Client: The target is 3-oxoacyl-ACP reductase from Halobacteria: MAESRNHVTVDGKRAVVIGGTSGIGRAIAVGFAADGADVVASSRTESAVAETAEELQSAGAETVVQPCDVTDRESLVALRDQVVEELGGVDVLVTSQSAIARDPIASVSENDWATVLDVQLSGVHRACQVFAPAMDDGSVVTVSSMGATLAMPETGAYSAAKGGTDAYTRVAAKELGPEVRVNAIRPGFILTPQTAEAYGEGTDRRREVERKTEPGRMGQPEELVGAAIYLASDAASYTTGEVLTVDGGFSNTAFEA

The starting nanobody is: EVQLVESGGGVVQPGRSLRLSCAASGFHFEFRSMHWVRQAPGKGLEWIGNIAFKSRTDYNPSLKSLVTISRDDSTNTLYLQMNSLRAEDTAIYYCARAETRRRGGKVVIYYFKSWGKGTLVTVSS

Modelled complex:
């Protein structure tokens, strides 16, 4: 048995970060590269993929410029094949793609509902199904949300998809183990382009985050990197089917301090 | 259960050719880099080469002109073709599956995680 499995690192691993060109996914991709992984960050937008690839290369990573769309299985197959060809394998898959439609349940359109579920839930499934055969002693990290467990008005489809992703994570861990571990990070309220307007300075949502977190602030995308590295690392060999919450204490606070 | 089973060894005359096979099961063979390694009597292990996804090959430079590695992903079978055999090619030949890492822009073997039992090749008149 390898007695050095206590190292929390992705050094020497090959990681694919879907949704890796912005927000949390980009921070994870850059953080993995800085820790010594070779990293492919992908999204639908080829120019964003190319820009992120330059950033990853500057951090010392080898990478591939290959866009993908999680609603298109063949694009995921193409991404997997390109990464295996160029990097020799896939050790870590992060599914950080996102779509949100902010509408009351009473009025959300069928199309918006279906789109959110297809990107956020079905996309996770497609990515796992496509990538798992190419992974050996691998790790999948899905991205959950406060909306998976807390009531957030006007996010019915998003919250359903994230709750479903948590359940899927447990089933995938059972079925793809022991060869592939599957875990989720549940971020709190993180300042990203996606959240910048709704949680901007002076908003009611920003003030609630400030009241209910021990740091008294929004999280930064980089503050999720340590959790991602742990779950991806060999140190997490006994962690599977788990949801790791990183939220500054928000979900554990009944009343402001 | 991962299994790797070599076959095709035996006694062969110098100058002849021999093809070894390795039947693989218990993992997704198509995506894995597969390796041939040999051990001559009283010697350490000698890496022969590997074949990766879509049949990309890499060889020990000292053996490159003498061997060819191929794979059949439809039957999960790895092959080693050896030509112009010499007495020093007498060895136990193993197929192996490796755990790999990226180092310095290339794939390196971290360790061999699965081995066959080997097949003995004896080159003798």
């Amino acid at each position: 048995m390898a007695e050095s499995r206590n190292h929390v690192t992705v050094d020497g691993k090959r990681a694919v970060v879907i949704g890796g060109t912005s927000g949390i996914g980009r921070a994870i991709a850059v953080g993995f590269a800085a820790d010594g992984a070779d990293v492919v960050a992908s999204s639908r937008t080829e120019s964003a993929v190319a820009e992120t690839a330059e950033e990853l290369q500057s951090a010392g990573a080898e990478t591939v410029v290959q866009p993908c769309d999680v609603t298109d299985r063949e694009s995921l197959v193409a991404l997997r094949d390109q990464v295996v060809e160029e990097l020799g394998g896939v050790d870590v898959l992060v599914t950080s793609q996102s779509a949100i439609a902010r509408d009351p349940i009473a009025s959300v359109s069928e199309n918006d509902w279906a789109t959110v579920l297809d990107v956020q839930l079905s996309g996770v499934h497609r990515a796992c199904q496509v990538f798992a055969p190419a992974m050996d002693d691998g790790s999948v990290v899905t991205v959950s949300s406060m909306g998976a467990t807390l009531a957030m008005p006007e996010t019915g489809a998003y919250s359903a998809a994230k709750g479903g992703t948590d359940a899927y994570t447990r089933v995938a861990a059972k079925e793809l183990g022991p060869e592939v571990r599957v875990n989720a990070i549940r971020p709190g309220f993180i300042l990203t382009p996606q959240t910048a307007e709704a949680y901007g300075e002076g908003t009611d949502r920003r003030r609630e985050v400030e009241r209910k977190t021990e740091p008294g602030r929004m999280g930064q995308p980089e503050e999720l990197v340590g959790a991602a590295i742990y779950l991806a690392s060999d140190a997490a060999s006994y962690t599977t089917g788990e949801v790791l919450t990183v939220d500054g204490g928000f979900s554990n606070t009944a009343f402001e301090a | 259960e991962v299994q790797l089973v070599e076959s095709g060894g035996g006694v062969v005359q110098p100058g002849r050719s021999l093809r070894l096979s390795c039947a693989a099961s218990g993992f997704h063979f198509e995506f894995r880099s597969m390796h041939w390694v040999r051990q001559a009597p009283g010697k350490g292990l000698e890496w022969i080469g590997n074949i990766a996804f879509k049949s990309r090959t890499d060889y020990n430079p000292s053996l490159k002109s003498l061997v060819t590695i191929s794979r059949d992903d439809s039957t999960n079978t790895l092959y080693l073709q050896m030509n112009s055999l010499r007495a020093e090619d007498t060895a136990i030949y193993y197929c192996a599956r490796a755990e790999t890492r990226r180092r310095g822009g290339k794939v390196v073997i971290y360790y061999f995680k699965s081995w066959g039992k080997g097949t003995l090749v004896t080159v003798s008149s």

Consultant: All structures and binding outcomes here are computed predictions, not assay measurements.

Client: Numbering sequentially along each chain, what does R101T/R102Y in the binder's CDR3 do?

Consultant: It is predicted to weaken binding greatly. Originally, binder R101 forms a salt bridge with target D234, while binder R102 pairs with target D38 and rests against R14 and L87. The variant cannot be placed reliably on the target. Losing both charge pairs is a plausible cause, but the mutations' separate effects are unknown.

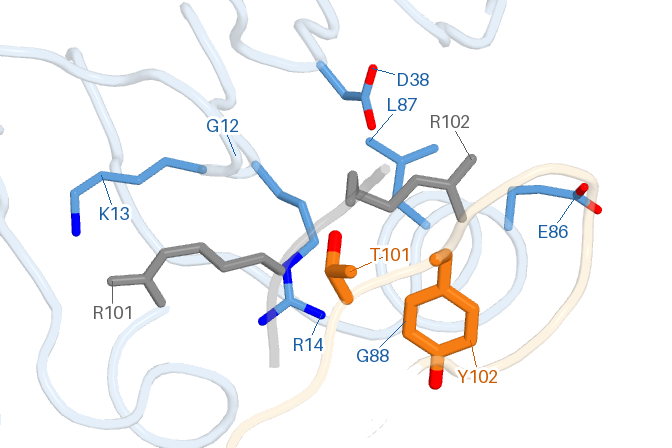
R101T/R102Y is shown near target G12, R14, D38 and L87, with old side chains gray, new ones orange and target residues blue. Only one of the repeated predictions is pictured each time, with dashes for its possible hydrogen bonds; only those that persist from model to model count as bonds in the text.

Client: What about F53N/T100D?

Consultant: The modelled interaction gets much weaker. F53 in the binder's CDR2 lies against target helix residues D81, V84 and E85, and T100 in CDR3 hydrogen-bonds to target R14. The variant's position is uncertain, so I can only infer that the small, polar asparagine replaces the ring poorly, or that aspartate is unwelcome on this largely acidic surface.

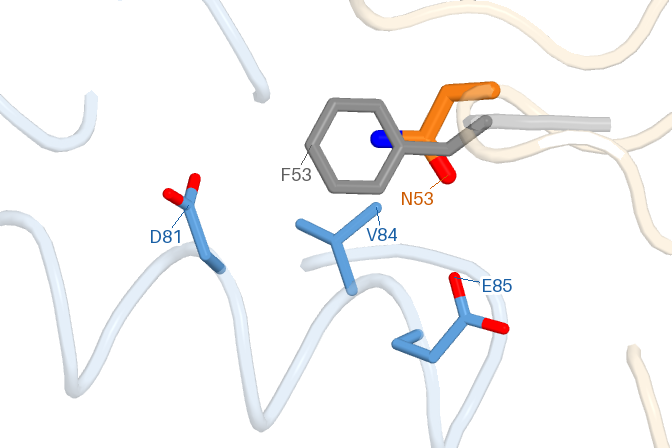
F53N is shown with target D81, V84 and E85.

Client: And F53K/T100Q/R102D?

Consultant: That is expected to reduce affinity sharply, so the starting design stays. Lysine might seem suited to the target's acidic helix, but it sacrifices the aromatic ring, while R102D reverses the charge facing target D38. T100Q also alters a hydrogen-bond partner of target R14. No dependable structure emerges to distinguish these possibilities.

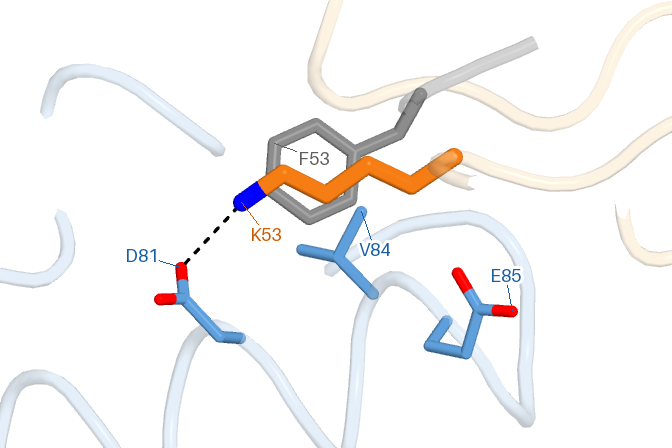
F53K is shown with target D81, V84 and E85.

Client: How does K54R/R102Y fare?

Consultant: Predicted binding is essentially unchanged, and the variant is not kept. In CDR2, K54 pairs with target E85, whereas arginine reaches both D81 and E85. Binder position 102 gives up its salt bridge to target D38. As tyrosine it lies against target L87 and G88, and its backbone hydrogen bond moves from target G12 to L87. Gains and losses may cancel.

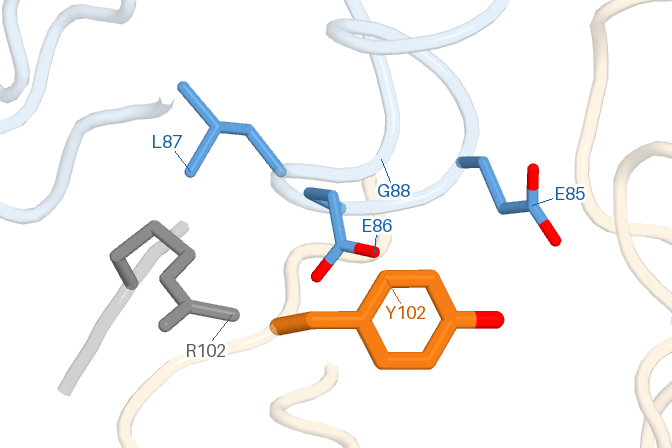
R102Y is shown with target E85 to G88, with the old binder overlaid on the new pose.

Client: What happens with E99R/R102Y/K113R, all in CDR3?

Consultant: This is predicted to strengthen binding, and it becomes the best design so far. Binder E99 sits near like charges on target D91, D136 and D137. Arginine instead forms a salt bridge with D91, although it approaches the target's positive R14. Binder R113 keeps the bridges to target D136 and D137 and adds packing against D136. Binder Y102 again meets target L87 and G88, while binder R101 now pairs with target D38. Turning repulsion into attraction at 99 is an appealing explanation, but this variant does not isolate it.

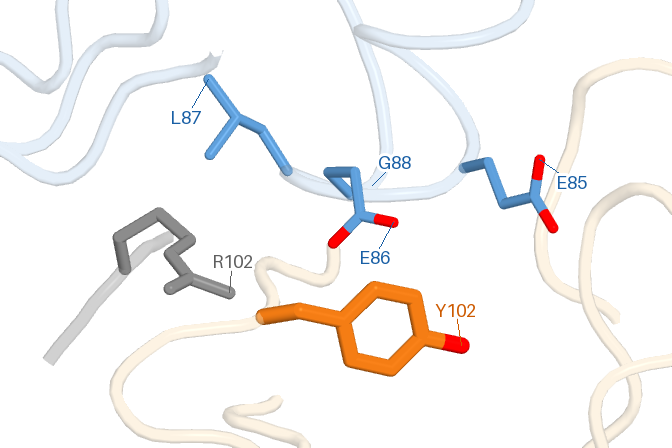
R102Y is shown beside target E85 to G88, with the earlier binder superimposed on the new pose.

Client: From there, what does K54F/Y110W do?

Consultant: The modelled interaction becomes far weaker. Phenylalanine at binder position 54 touches target D81 and E85 but cannot replace lysine's salt bridge to E85. In CDR3, tryptophan makes fuller contact with target G12 than tyrosine does. I suspect the lost charge outweighs any added packing, though the larger ring at 110 could also carry a cost.

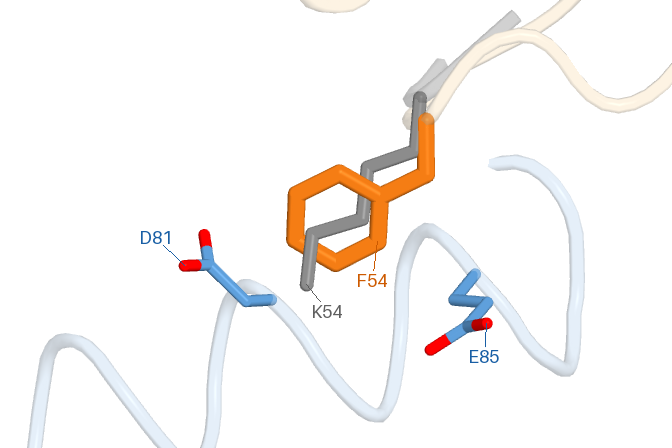
K54F is shown with target D81 and E85.

Client: How about Y102Q/R103K?

Consultant: The pair is expected to reduce affinity. Binder Q102 retains the contacts with target L87 and G88 and adds hydrogen bonds to the target backbone at E85 and E86. Binder K103 still pairs with target D38, but lacks arginine's packing against target D38 and E62 and its hydrogen bond to the G60 backbone. Binder R113 also loses its bridge to target D136. Arginine's broad, flat end may supply more than charge at 103, though losing the tyrosine could matter too.

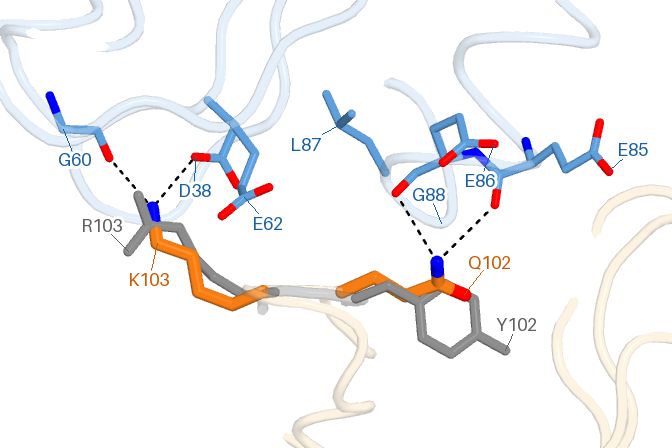
Y102Q/R103K is shown with target D38, G60, E62 and E85 to G88.

Client: What is the prediction for V108I/Y110Q?

Consultant: The modelled interaction gets stronger, and both CDR3 mutations join the best design so far. Binder position 108 has no consistent contact with the target as either residue, and position 110 only grazes target G12 before and after. The contacts do not explain this gain.

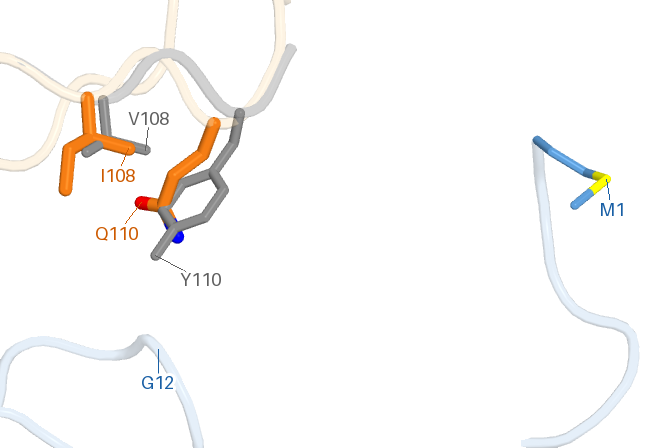
V108I/Y110Q is shown with target M1 and G12.

Client: And R99N/Y102Q on that background?

Consultant: It is predicted to weaken binding. Binder R99 pairs with target D91 and hydrogen-bonds to the backbone of target G12. The shorter, neutral asparagine does neither and merely brushes target D136. Binder Q102 adds a hydrogen bond to the target's E85 backbone. The lost arginine contacts are a likely cause, but both variants containing Y102Q fall behind, so it may share the blame.

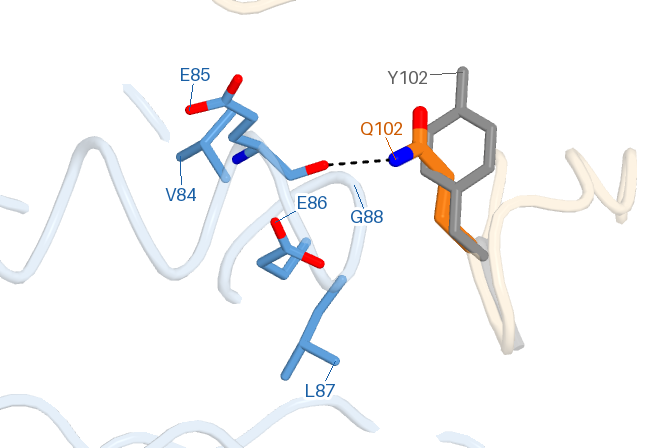
Y102Q is shown with target V84 to G88.

Client: What does F31M/K54A do?

Consultant: Those mutations are expected to reduce affinity. In CDR1, methionine preserves phenylalanine's contacts with target R80, P133 and A134 and also reaches V84. Alanine at binder position 54 loses the salt bridge and scarcely reaches target E85. That again suggests a need for positive charge there, although a flexible methionine may not match a rigid ring either.

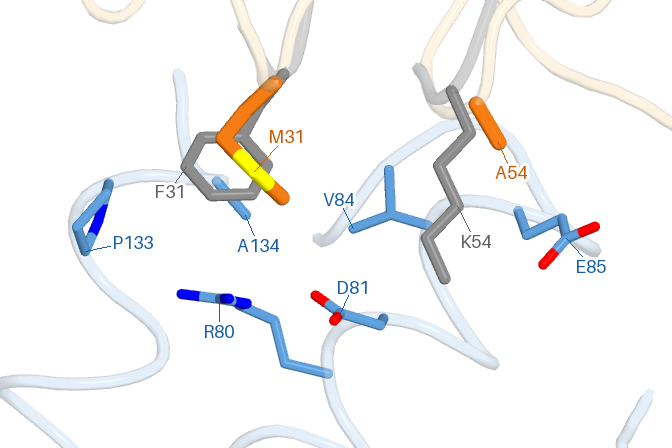
F31M/K54A is shown with target R80, D81, V84, E85, P133 and A134.

Client: How does K54R/Q110E compare?

Consultant: It is expected to enhance affinity and becomes the best design so far. Where lysine pairs only with target E85, binder R54 bridges to both D81 and E85 and lies against D81. Binder position 110 loses its faint contact with target G12, and binder R113 loses its bridge to target D136. Engaging two carboxylates a helical turn apart plausibly helps. Still, K54R gives no net gain alongside R102Y in the starting design, so Q110E or the background may contribute.

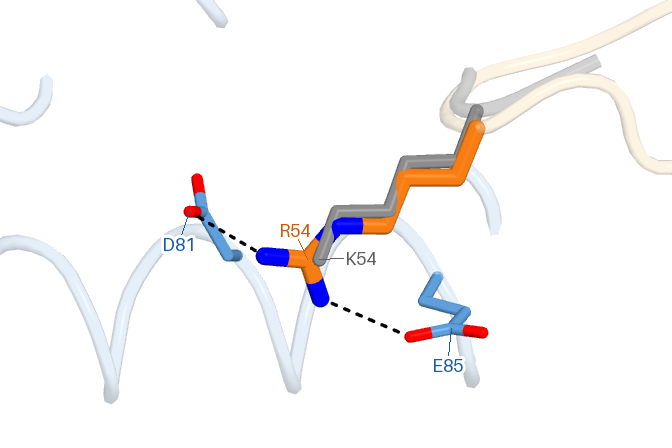
K54R is shown with target D81 and E85.

Client: What follows from R54N/Y111W?

Consultant: The modelled interaction gets much weaker. Binder N54 loses both salt bridges and only skims target D81 and V84. In CDR3, position 111 trades a marginal contact with target D137 for one with target A2. The clearer loss is at 54, which fits a preference for a long, positive side chain, though the tryptophan's effect cannot be separated.

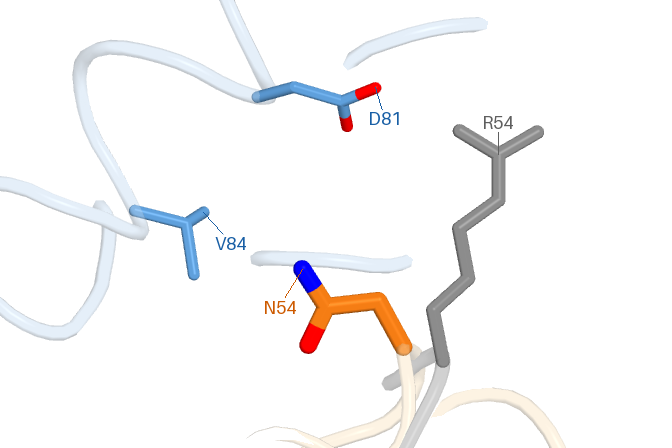
R54N is shown with target D81 and V84, with the old binder overlaid on the new pose.

Client: What about F31P/R32Y/Y102H?

Consultant: This variant is predicted to weaken binding severely. In the best design so far, F31 nestles against target R80, P133 and A134, while its CDR1 neighbour R32 pairs with target D136 and hydrogen-bonds to the target backbone at P133 and M135. Proline could distort the loop, tyrosine lacks arginine's charge, and histidine offers target L87 and G88 a smaller ring. These remain inferences, because the variant has no trustworthy bound structure.

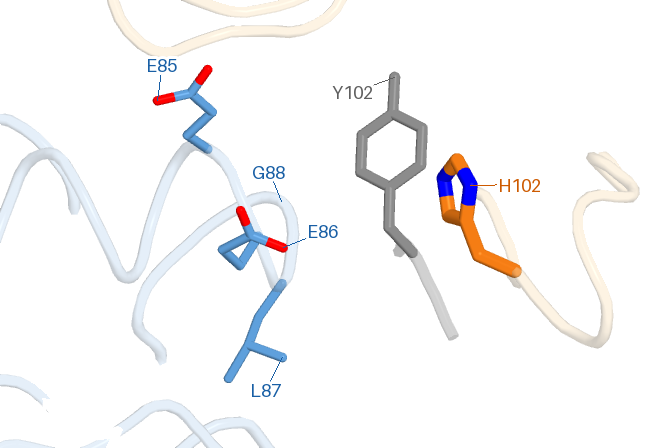
Y102H is shown with target E85 to G88, with the variant overlaid on the earlier design's pose.

Client: And A52G/K106R/V107L?

Consultant: Expected affinity stays about level, and the mutations are not carried forward. Binder position 52 in CDR2 and positions 106 and 107 in CDR3 make no lasting target contact before or after. Elsewhere, binder Y102 gains contact with target E86 and binder R113 regains its bridge to target D136, without a clear benefit.

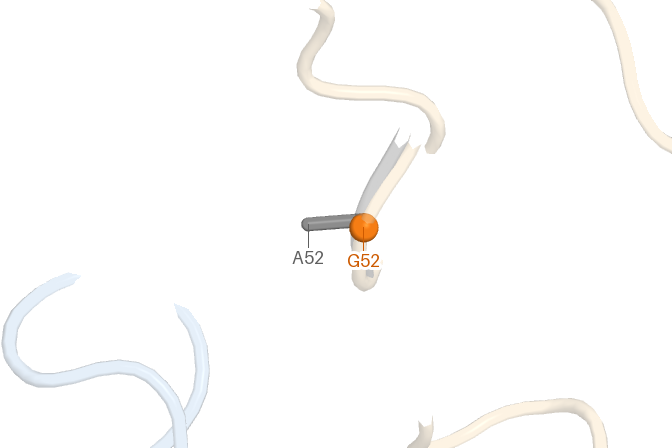
A52G is shown with no target residue near enough to draw.

Client: What does R54Q/R101Y do?

Consultant: It is expected to reduce affinity substantially. Glutamine at binder position 54 hardly reaches target D81 and E85, and both salt bridges disappear. Binder Y101 still lies against target R14 but loses arginine's contact with target G12 and its bridge to D38. Binder R103 also stops packing against that aspartate. Removing positive charge from two acidic patches probably explains the drop.

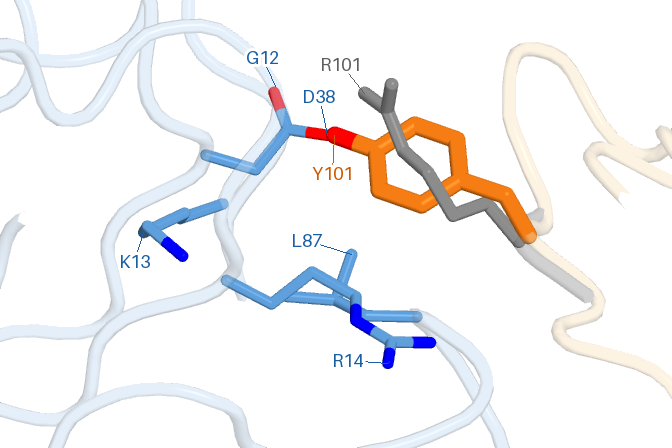
R101Y is shown with target G12, K13, R14, D38 and L87.

Client: Which design comes out best overall?

Consultant: The one carrying K54R/E99R/R102Y/V108I/Y110E/K113R relative to the start. It is predicted to bind far more strongly, and its interface is modelled with confidence. Its sequence is: EVQLVESGGGVVQPGRSLRLSCAASGFHFEFRSMHWVRQAPGKGLEWIGNIAFRSRTDYNPSLKSLVTISRDDSTNTLYLQMNSLRAEDTAIYYCARARTRYRGGKVIIEYFRSWGKGTLVTVSS

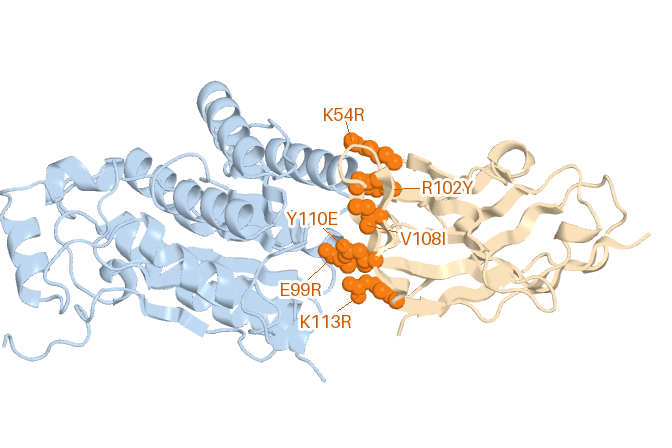
The whole final complex is shown with the target pale blue, the binder pale orange and side chains that differ from the start as orange spheres.

Client: What does this target want from a binder?

Consultant: The predictions favor long, positive side chains, especially arginine, facing its acidic residues. Binder R54 pairs with target D81 and E85, binder R99 with target D91, and binder R101 and R103 with target D38. The binder's R32 and R97 engage target D136, and its R113 engages target D137.

Aromatic packing accompanies those charges, with binder F31 against target R80, P133 and A134, binder F53 along the target helix around V84, and binder Y102 against target L87 and G88. Hydrogen bonds to the target backbone from binder R32, R99, Y102 and R103 probably help position the loops.

Judging from mutations made in combination, the predictions argue against neutral residues at binder position 54, acidic ones at 99, 100 or 102, and giving up the rings at 31 and 53 or the arginines at 32, 99, 101 and 103. They favor preserving the charge pairs and aromatic contacts together over trading either for extra contacts elsewhere.